Mutations in an antibody Fv designed against a HicA family toxin

The target is a HicA family toxin from a type II toxin-antitoxin system of Alphaproteobacteria, and the sequence used may be one domain of the protein. All structures here are models, so every effect on binding is a prediction and none is a measurement.

Target sequence: MSRKEFDASRMRRMKRIAGRYGLTILTAEKLKVLGQPGGHALRHDETFKIVYGDVPKPFSASLDDIEAYLEKLEAGEA

Starting Fv: VH: QVQLVQSGGGVVQPGRSLKLSCLASGYTLSDYQMNWVKQRPGRGLEWIGRISRYRGETHYNQDFKDRFTISRDKSKNTLYLQMNSLRPEDTAVYYCARFDEGLLDDWGQGTLVTVSS VL: DIQMTQSPSTLSASVGDRVTITCKASENILLFLSWYQQKPGKAPKLLIYGATSLQTGVPSRFSGSGSGTDFTLTISSLQPDDFATYYCGQTGNPLLTFGQGTKVEVK

Backbone model:
């Protein structure tokens, strides 16, 4: 119950951040690759190209990876 | 409790214009990409275009871009489709639909437009 | 543009039957395939997204499979509420496209 609420709140925040940068968080919930921790990617809203999470395979980023990517965007990393 | 309620349809003569409305409730419309989809009687679905979240940039199927314009009014939480120079082949039901996480997950009830002389 | 081809166009079935509908994309669309149900006078309703994921509130008798170019919607035991037209649609390309539909009718 509280773990679910925490995860939902985290996802809402991450979606809001991604939206400000024109990105959508994609999840392949039924695509489970043995030995891969991922299942997520970021896709550009206008081009529909995957900008993160497609190496080595499509939807290969973990949610933690997505969050780190978004935090770097907010920080304006040079 | 999310909902899209459509209005503005009717019977019009060829060459006339019509503006369709799509009112969102249960969420802020400008937080989502919003789409228009056409369905001719007894036919399948055809994507018209969309308006982006936040910046409100529009993207169109080439078949519609010169006669149809998508816009929104944040204060009324309403999406619009302006249709100009209407032709008989524009006779169809027009749906608005929300694009959430790459999915058309919420659709309006549809608005019938009939173009006949 | 990505063409989506459904088969069959029309399918006659009885309550309790297993129903299978196929959808083929002209290009690789990975998992960006959704299935919709539409009843007369009603808007399409999202059933399956990401090729295999059930939308909230959709009965478990519906399932989706496939990836890339070949996709299948299956209804394991057809119910009276399932007589409708079904569409596949792709969101792998900015120009969204749909299959022509499959009408599932009684008998």
């Amino acid at each position: 119950m509280s773990r679910k609420e925490f995860d939902a709140s985290r996802m809402r925040r991450m979606k809001r951040i991604a939206g400000r940068y024109g990105l959508t968080i994609l999840t392949a919930e039924k695509l489970k690759v043995l030995g891969q921790p991922g299942g997520h990617a970021l896709r550009h809203d206008e081009t529909f190209k995957i900008v993160y999470g497609d190496v080595p395979k499509p939807f290969s980023a973990s949610l933690d990876d997505i969050e780190a990517y978004l935090e770097k965007l907010e920080a304006g990393e040079a | 409790q999310v909902q899209l309620v459509q209005s503005g349809g009717g019977v019009v003569q060829p060459g006339r214009s019509l503006k369709l409305s799509c009112l969102a409730s249960g969420y802020t419309l400008s937080d989502y990409q919003m789409n228009w989809v056409k369905q001719r009687p007894g036919r399948g679905l055809e994507w018209i275009g969309r308006i982006s979240r936040y910046r409100g940039e529009t993207h169109y199927n080439q078949d519609f871009k010169d006669r149809f314009t998508i816009s929104r009014d944040k204060s009324k939480n309403t999406l619009y489709l302006q249709m100009n120079s209407l032709r008989p082949e524009d006779t169809a039901v027009y749906y608005c639909a929300r694009f959430d996480e790459g999915l058309l997950d919420d659709w309006g009830q549809g608005t019938l437009v009939t173009v006949s002389s | 543009d990505i063409q989506m081809t459904q088969s069959p166009s029309t399918l006659s079935a009885s309550v309790g039957d297993r129903v299978t509908i196929t959808c083929k994309a002209s290009e690789n669309i990975l998992l960006f395939l959704s299935w919709y149900q539409q009843k007369p006078g009603k808007a399409p309703k999202l059933l399956i997204y990401g090729a295999t994921s059930l939308q909230t509130g959709v009965p478990s008798r519906f399932s989706g499979s496939g990836s890339g170019t070949d996709f299948t919607l299956t209804i394991s035991s057809l119910q009276p509420d399932d007589f409708a037209t079904y569409y596949c649609g792709q969101t792998g390309n900015p120009l969204l496209t749909f299959g022509q539909g499959t009408k599932v009718e009684v008998k």

Binder residues are marked HC (heavy chain) or LC (light chain) and numbered sequentially along each chain; residues without a prefix belong to the target. The site spans a helical stretch from Lys15 to Tyr21, a strand from Leu23 to Thr27, helical Lys30 and Leu31, strand residue Arg43, and loops bearing Asp45 to Phe48, Pro58 and Phe59. Initially, HC Arg50, HC Phe99, LC Pro94 and LC Leu96 surround Phe48, while HC Arg53 and HC Glu101 form salt bridges with Asp45 and Lys15, respectively. Each mutant is made from, and compared with, the current lead, which at first is the starting Fv.

1. With LC Phe32→Tyr (CDR-L1) and LC Pro94→Ser (CDR-L3), predicted affinity falls sharply. In the current lead, the phenylalanine rests against Leu26, Arg43 and Phe59, and the proline against Thr47 and Phe48. Both replacements add a hydroxyl at largely nonpolar contacts, which may be costly, but the mutant has no reliable docked model in which to examine this.

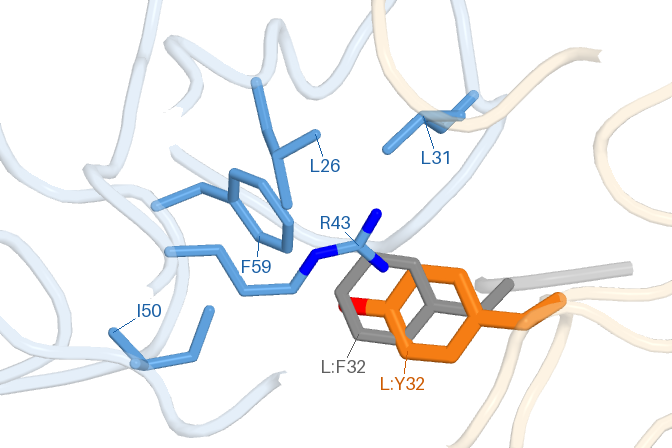
LC Phe32→Tyr near Leu26, Arg43 and Phe59, with the old side chain gray, the new one orange and target residues blue. In every panel, a dashed line is a polar contact in that particular model; the text goes by what most predictions agree on, which may be fewer bonds.

2. Combining HC Arg50→Ile (CDR-H2) with LC Leu96→Ile (CDR-L3) is predicted to be very harmful. Both original side chains lie against Phe48, and the mutant cannot be placed on the target with confidence. Isoleucine branches close to the backbone and may fit poorly around the ring, although either mutation could be responsible.

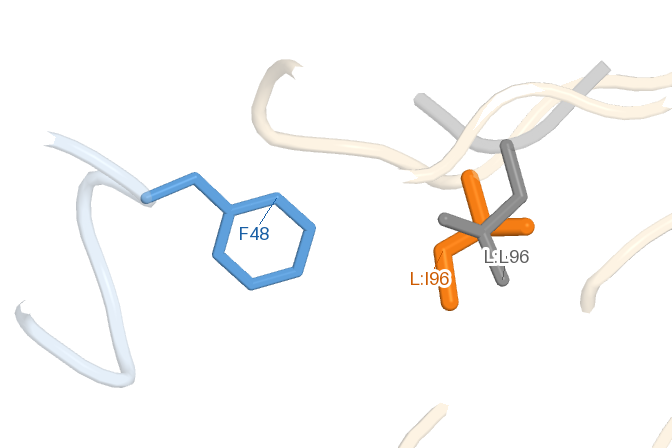
LC Leu96→Ile beside Phe48.

3. LC Pro94→Ser alone is predicted to be harmful. Serine keeps the contact with Phe48 but loses that with Thr47. The likely cost is the proline ring, which offers nonpolar surface and restrains the loop.

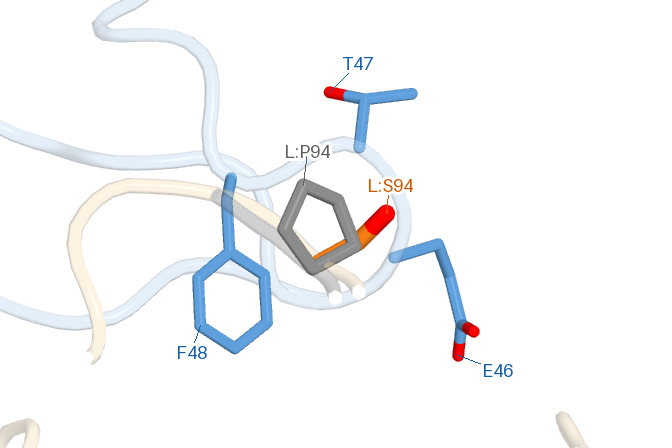
LC Pro94→Ser near Glu46, Thr47 and Phe48.

4. Predicted affinity rises when HC Phe99→Leu (CDR-H3) accompanies LC Pro94→Ser. Leucine still meets Phe48, and the serine now reaches both Thr47 and Phe48. HC Gln33 gains a hydrogen bond to Asp45, and HC Arg50 gains one to its backbone. The salt bridges to Asp45 and Lys15 are lost, with HC Glu101 now lying along the strand at Thr27. Since the serine alone is unfavorable, the gain points to the leucine, whose smaller size may let the interface settle differently. This mutant becomes the current lead.

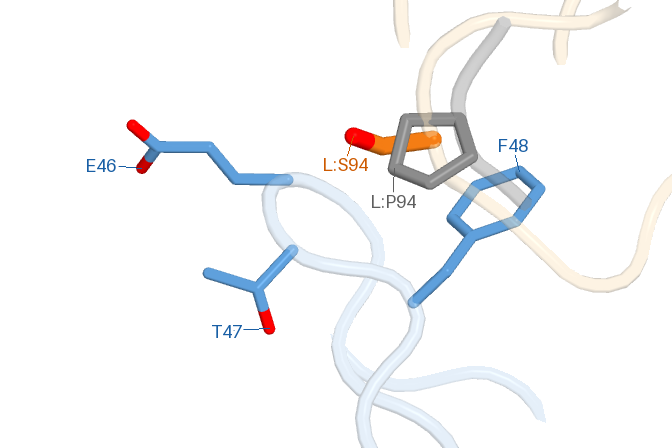
LC Pro94→Ser with Glu46, Thr47 and Phe48 of the target loop.

5. The pair HC Ser52→Asp (CDR-H2) and HC Glu101→Asn (CDR-H3) lowers predicted affinity. The glutamate lies against Ile25, Leu26 and Lys30 and hydrogen-bonds to both the side chain and backbone of Thr27, whereas the shorter asparagine only grazes them. The aspartate, like the serine before it, hardly engages the target, and it brings negative charge near Asp45 and Glu46. Lost reach and repulsion could both contribute.

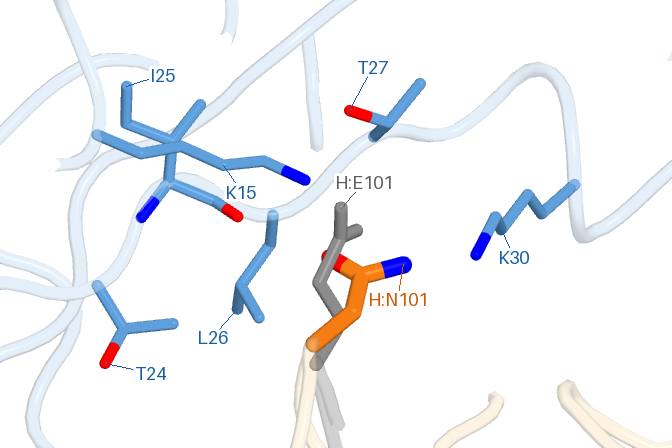
HC Glu101→Asn near Ile25, Leu26, Thr27 and Lys30.

6. On its own, LC Phe32→Tyr makes predicted affinity fall steeply. Phenylalanine contacts Leu26, Leu31 and Phe59, but tyrosine retains only Leu31. Arg43 also exchanges a hydrogen bond with the LC Thr91 backbone for one with the HC Glu101 backbone. In these surroundings, the added hydroxyl appears to displace the ring from its hydrophobic patch.

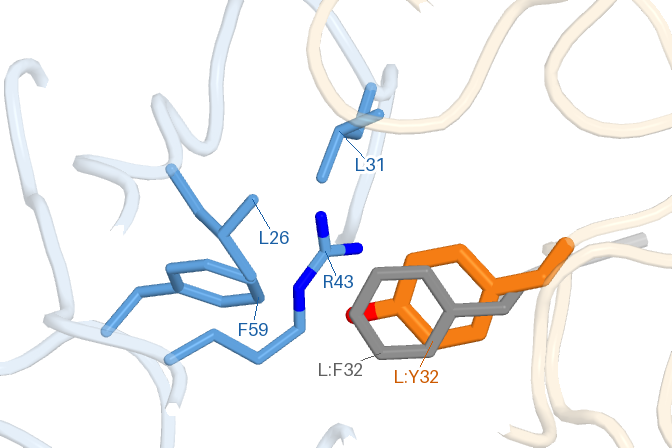
LC Phe32→Tyr among Leu26, Leu31, Arg43 and Phe59.

7. HC Arg50→Leu with HC Glu101→Thr is predicted to be severely harmful, and no dependable complex emerges. In the current lead, the arginine covers Phe48 and hydrogen-bonds to the backbone of Asp45 and Glu46, which a leucine side chain cannot do. Threonine is probably too short to reproduce the glutamate's bonds to Thr27. Two polar anchors are thus changed at once, and their effects cannot be separated.

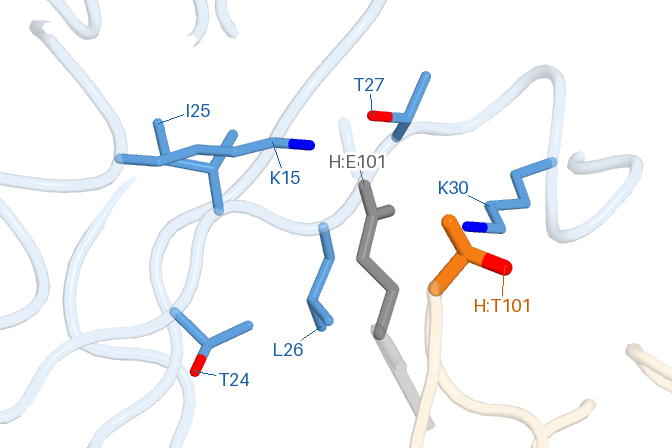
HC Glu101→Thr, laid onto the current lead's pose, near Ile25, Leu26, Thr27 and Lys30.

8. A large fall in predicted affinity follows HC Leu99→Met together with LC Phe32→Thr. The original residues contact Phe48 and the Leu26, Leu31 and Phe59 patch, respectively, but the mutant's placement is uncertain. Threonine is presumably too small to span that patch, and the more flexible methionine may add a cost of its own.

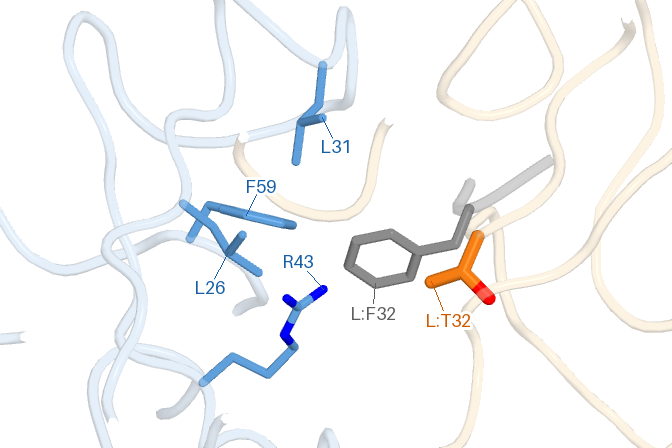
LC Phe32→Thr near Leu26, Leu31 and Phe59.

9. Together, HC Glu101→Ala and LC Leu96→Ile are predicted to be strongly harmful. Alanine only brushes the strand and cannot maintain the bonds to Thr27, while isoleucine has no lasting contact in place of leucine's with Phe48. HC Arg50 and HC Gln33 also lose their hydrogen bonds to the Asp45 loop. A restored salt bridge between HC Arg53 and Asp45 evidently does not compensate.

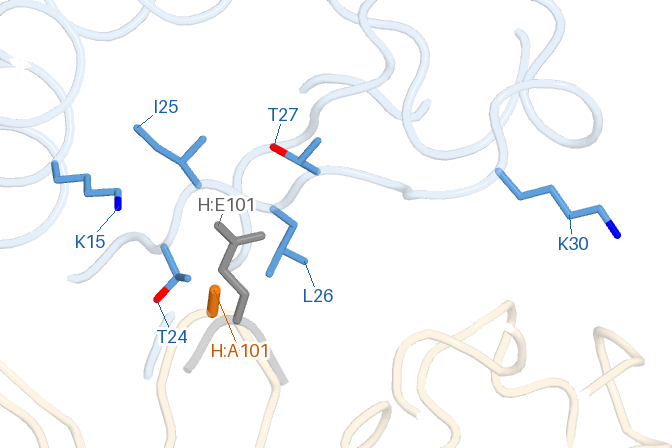
HC Glu101→Ala beside Thr24, Ile25, Leu26 and Thr27.

10. Predicted affinity falls with HC Tyr54→Gly (CDR-H2) and LC Leu31→Trp (CDR-L1). Glycine gives up the tyrosine's packing against Gly19 and Arg20. Tryptophan keeps the leucine's contact with Val33 and adds Leu31 and Phe59, but LC Phe32 loses Phe59 and HC Leu99 loses Phe48. The large ring may be taking over surface that its neighbor already covered, although removal of the tyrosine could equally explain the result.

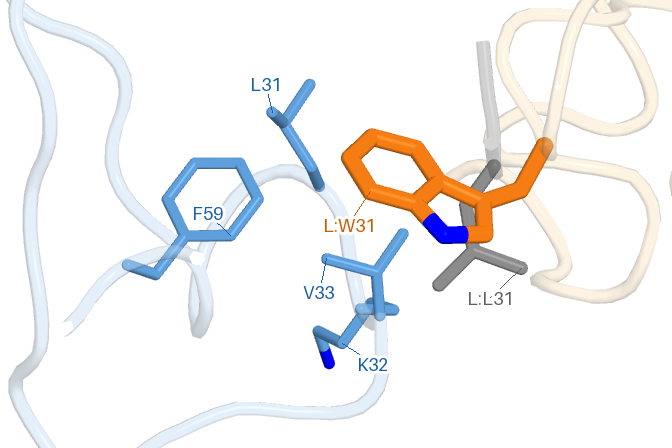
LC Leu31→Trp near the target's Leu31, Val33 and Phe59.

11. HC Leu103→Ile, in CDR-H3, is predicted to be helpful. Leucine only skims Lys30 and Leu31, whereas isoleucine packs against Leu31. The two side chains are isomers, so the different branching probably presents nonpolar surface where the helix can use it. Although LC Phe32 loses contact with Phe59, this mutant is carried forward as the current lead.

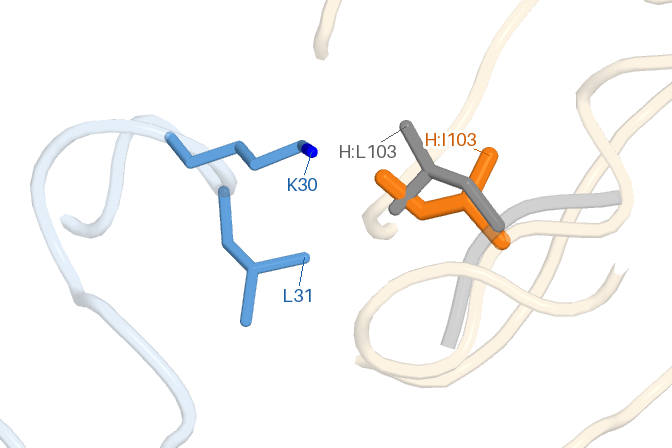
HC Leu103→Ile beside Lys30 and Leu31.

12. Introducing HC Gly102→Thr (CDR-H3) with LC Phe32→Tyr raises predicted affinity. Glycine scarcely reaches Arg43, but threonine packs against Leu26. The LC ring, previously on Leu26, now contacts Leu31 and Phe59. Farther away, HC Gln33 gains contact with Phe48, HC Ser52 with Asp45 and HC Arg55 with Tyr21. Tyrosine may be acceptable here, unlike in mutants 1 and 6, because threonine covers the surface it vacates. However, threonine is not tested alone, and HC Ile103 is also new since those mutants. Both mutations enter the current lead.

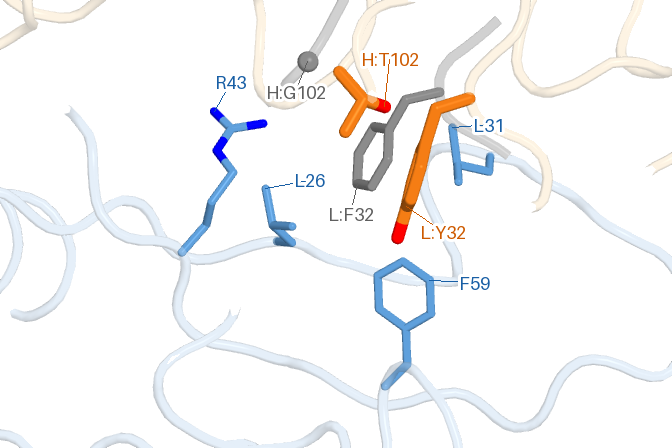
LC Phe32→Tyr and HC Gly102→Thr near Leu26, Leu31, Arg43 and Phe59.

13. The combination of HC Asp100→Gly (CDR-H3) and LC Leu96→His is predicted to be very harmful. Glycine removes the aspartate's packing and salt bridge with Lys30 and may loosen the loop. Histidine meets Phe48 more fully than leucine, which now only grazes it, but HC Arg55 loses its packing on Arg20 and Tyr21. Loss of the charge pair is a plausible cause, though the histidine may share responsibility.

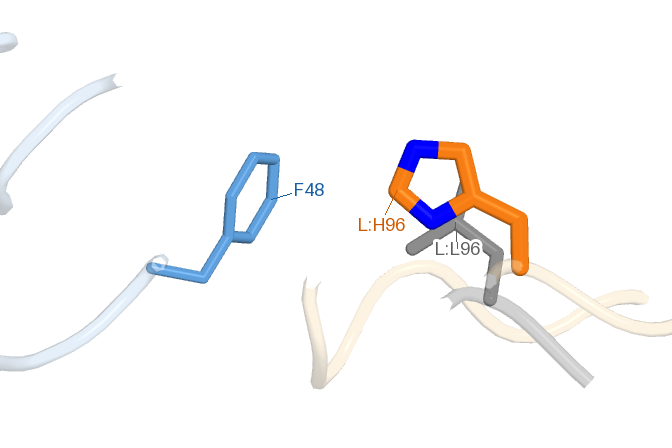
LC Leu96→His beside Phe48.

14. For HC Ser52→Pro with the framework mutation LC Tyr49→His, predicted affinity falls greatly. Histidine trades the tyrosine's packing on Leu31 for a hydrogen bond to the Lys30 backbone. Proline loses the serine's contact with Asp45, and HC Arg50 no longer bonds to the backbone of Asp45 and Glu46. Proline may distort CDR-H2, and the reduced cover on Leu31 may also matter.

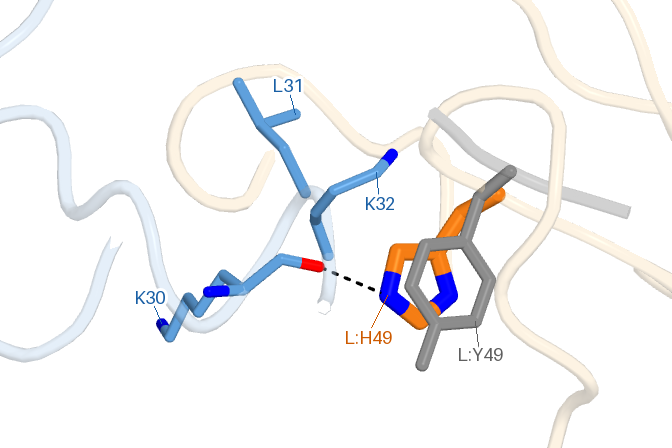
LC Tyr49→His near Lys30, Leu31 and Lys32.

15. HC Arg50→Ile paired with HC Ile103→Lys is predicted to be highly harmful, leaving no trustworthy binding geometry. Isoleucine cannot supply the arginine's hydrogen bonds to the Asp45 and Glu46 backbone. At HC position 103, a nonpolar contact with Lys30 and Leu31 gives way to a positive charge that Lys30 may repel. Every mutant lacking HC Arg50 fails to dock convincingly, although each also carries a second mutation.

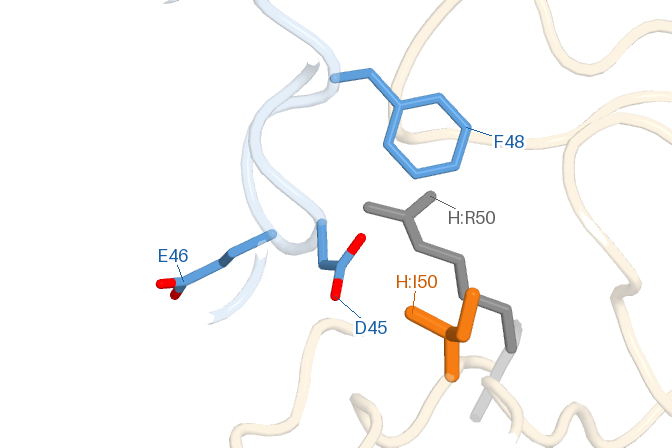
HC Arg50→Ile near Asp45, Glu46 and Phe48.

The best design overall is mutant 12, which carries HC Phe99→Leu, HC Gly102→Thr, HC Leu103→Ile, LC Phe32→Tyr and LC Pro94→Ser. Its interface is modeled with confidence, and its predicted affinity is far above that of the starting Fv.

Final Fv: VH: QVQLVQSGGGVVQPGRSLKLSCLASGYTLSDYQMNWVKQRPGRGLEWIGRISRYRGETHYNQDFKDRFTISRDKSKNTLYLQMNSLRPEDTAVYYCARLDETILDDWGQGTLVTVSS VL: DIQMTQSPSTLSASVGDRVTITCKASENILLYLSWYQQKPGKAPKLLIYGATSLQTGVPSRFSGSGSGTDFTLTISSLQPDDFATYYCGQTGNSLLTFGQGTKVEVK

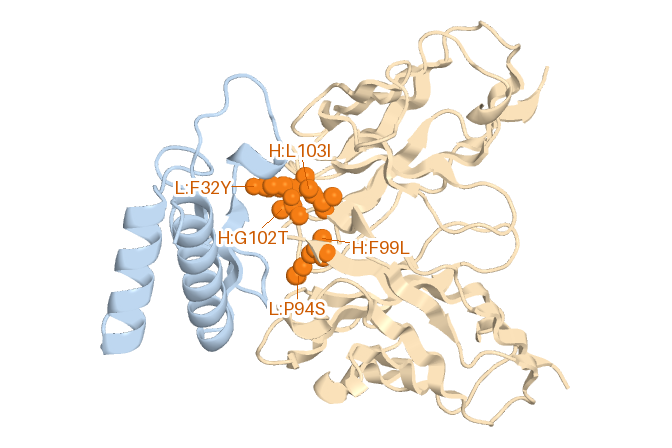
The final complex, with the target pale blue, the binder pale orange and side chains that differ from the start as orange spheres.

The predictions favor a binder that covers two hydrophobic regions and secures them with polar contacts. At Phe48, they favor leucine over phenylalanine at HC 99, at least alongside LC Ser94, and a long arginine at HC 50 that both covers the ring and bonds to the neighboring backbone. The Leu26, Leu31 and Phe59 surface is best served by branched HC Thr102 and HC Ile103, with aromatic rings at LC 32 and LC 49. Acidic CDR-H3 residues complete the fit, HC Asp100 pairing with Lys30 and HC Glu101 reaching Thr27, while HC Tyr54 and HC Arg55 cover the helix around Arg20.

The models disfavor shortening HC Glu101, removing HC Arg50 or HC Asp100, replacing LC Leu96, placing proline at HC 52, and adding like charge beside Asp45 or Lys30, although all of this evidence comes from paired mutations. LC Tyr32 and LC Ser94 are each predicted to be harmful alone and are favored only in combination with CDR-H3 mutations, so neither should be transferred without its partners.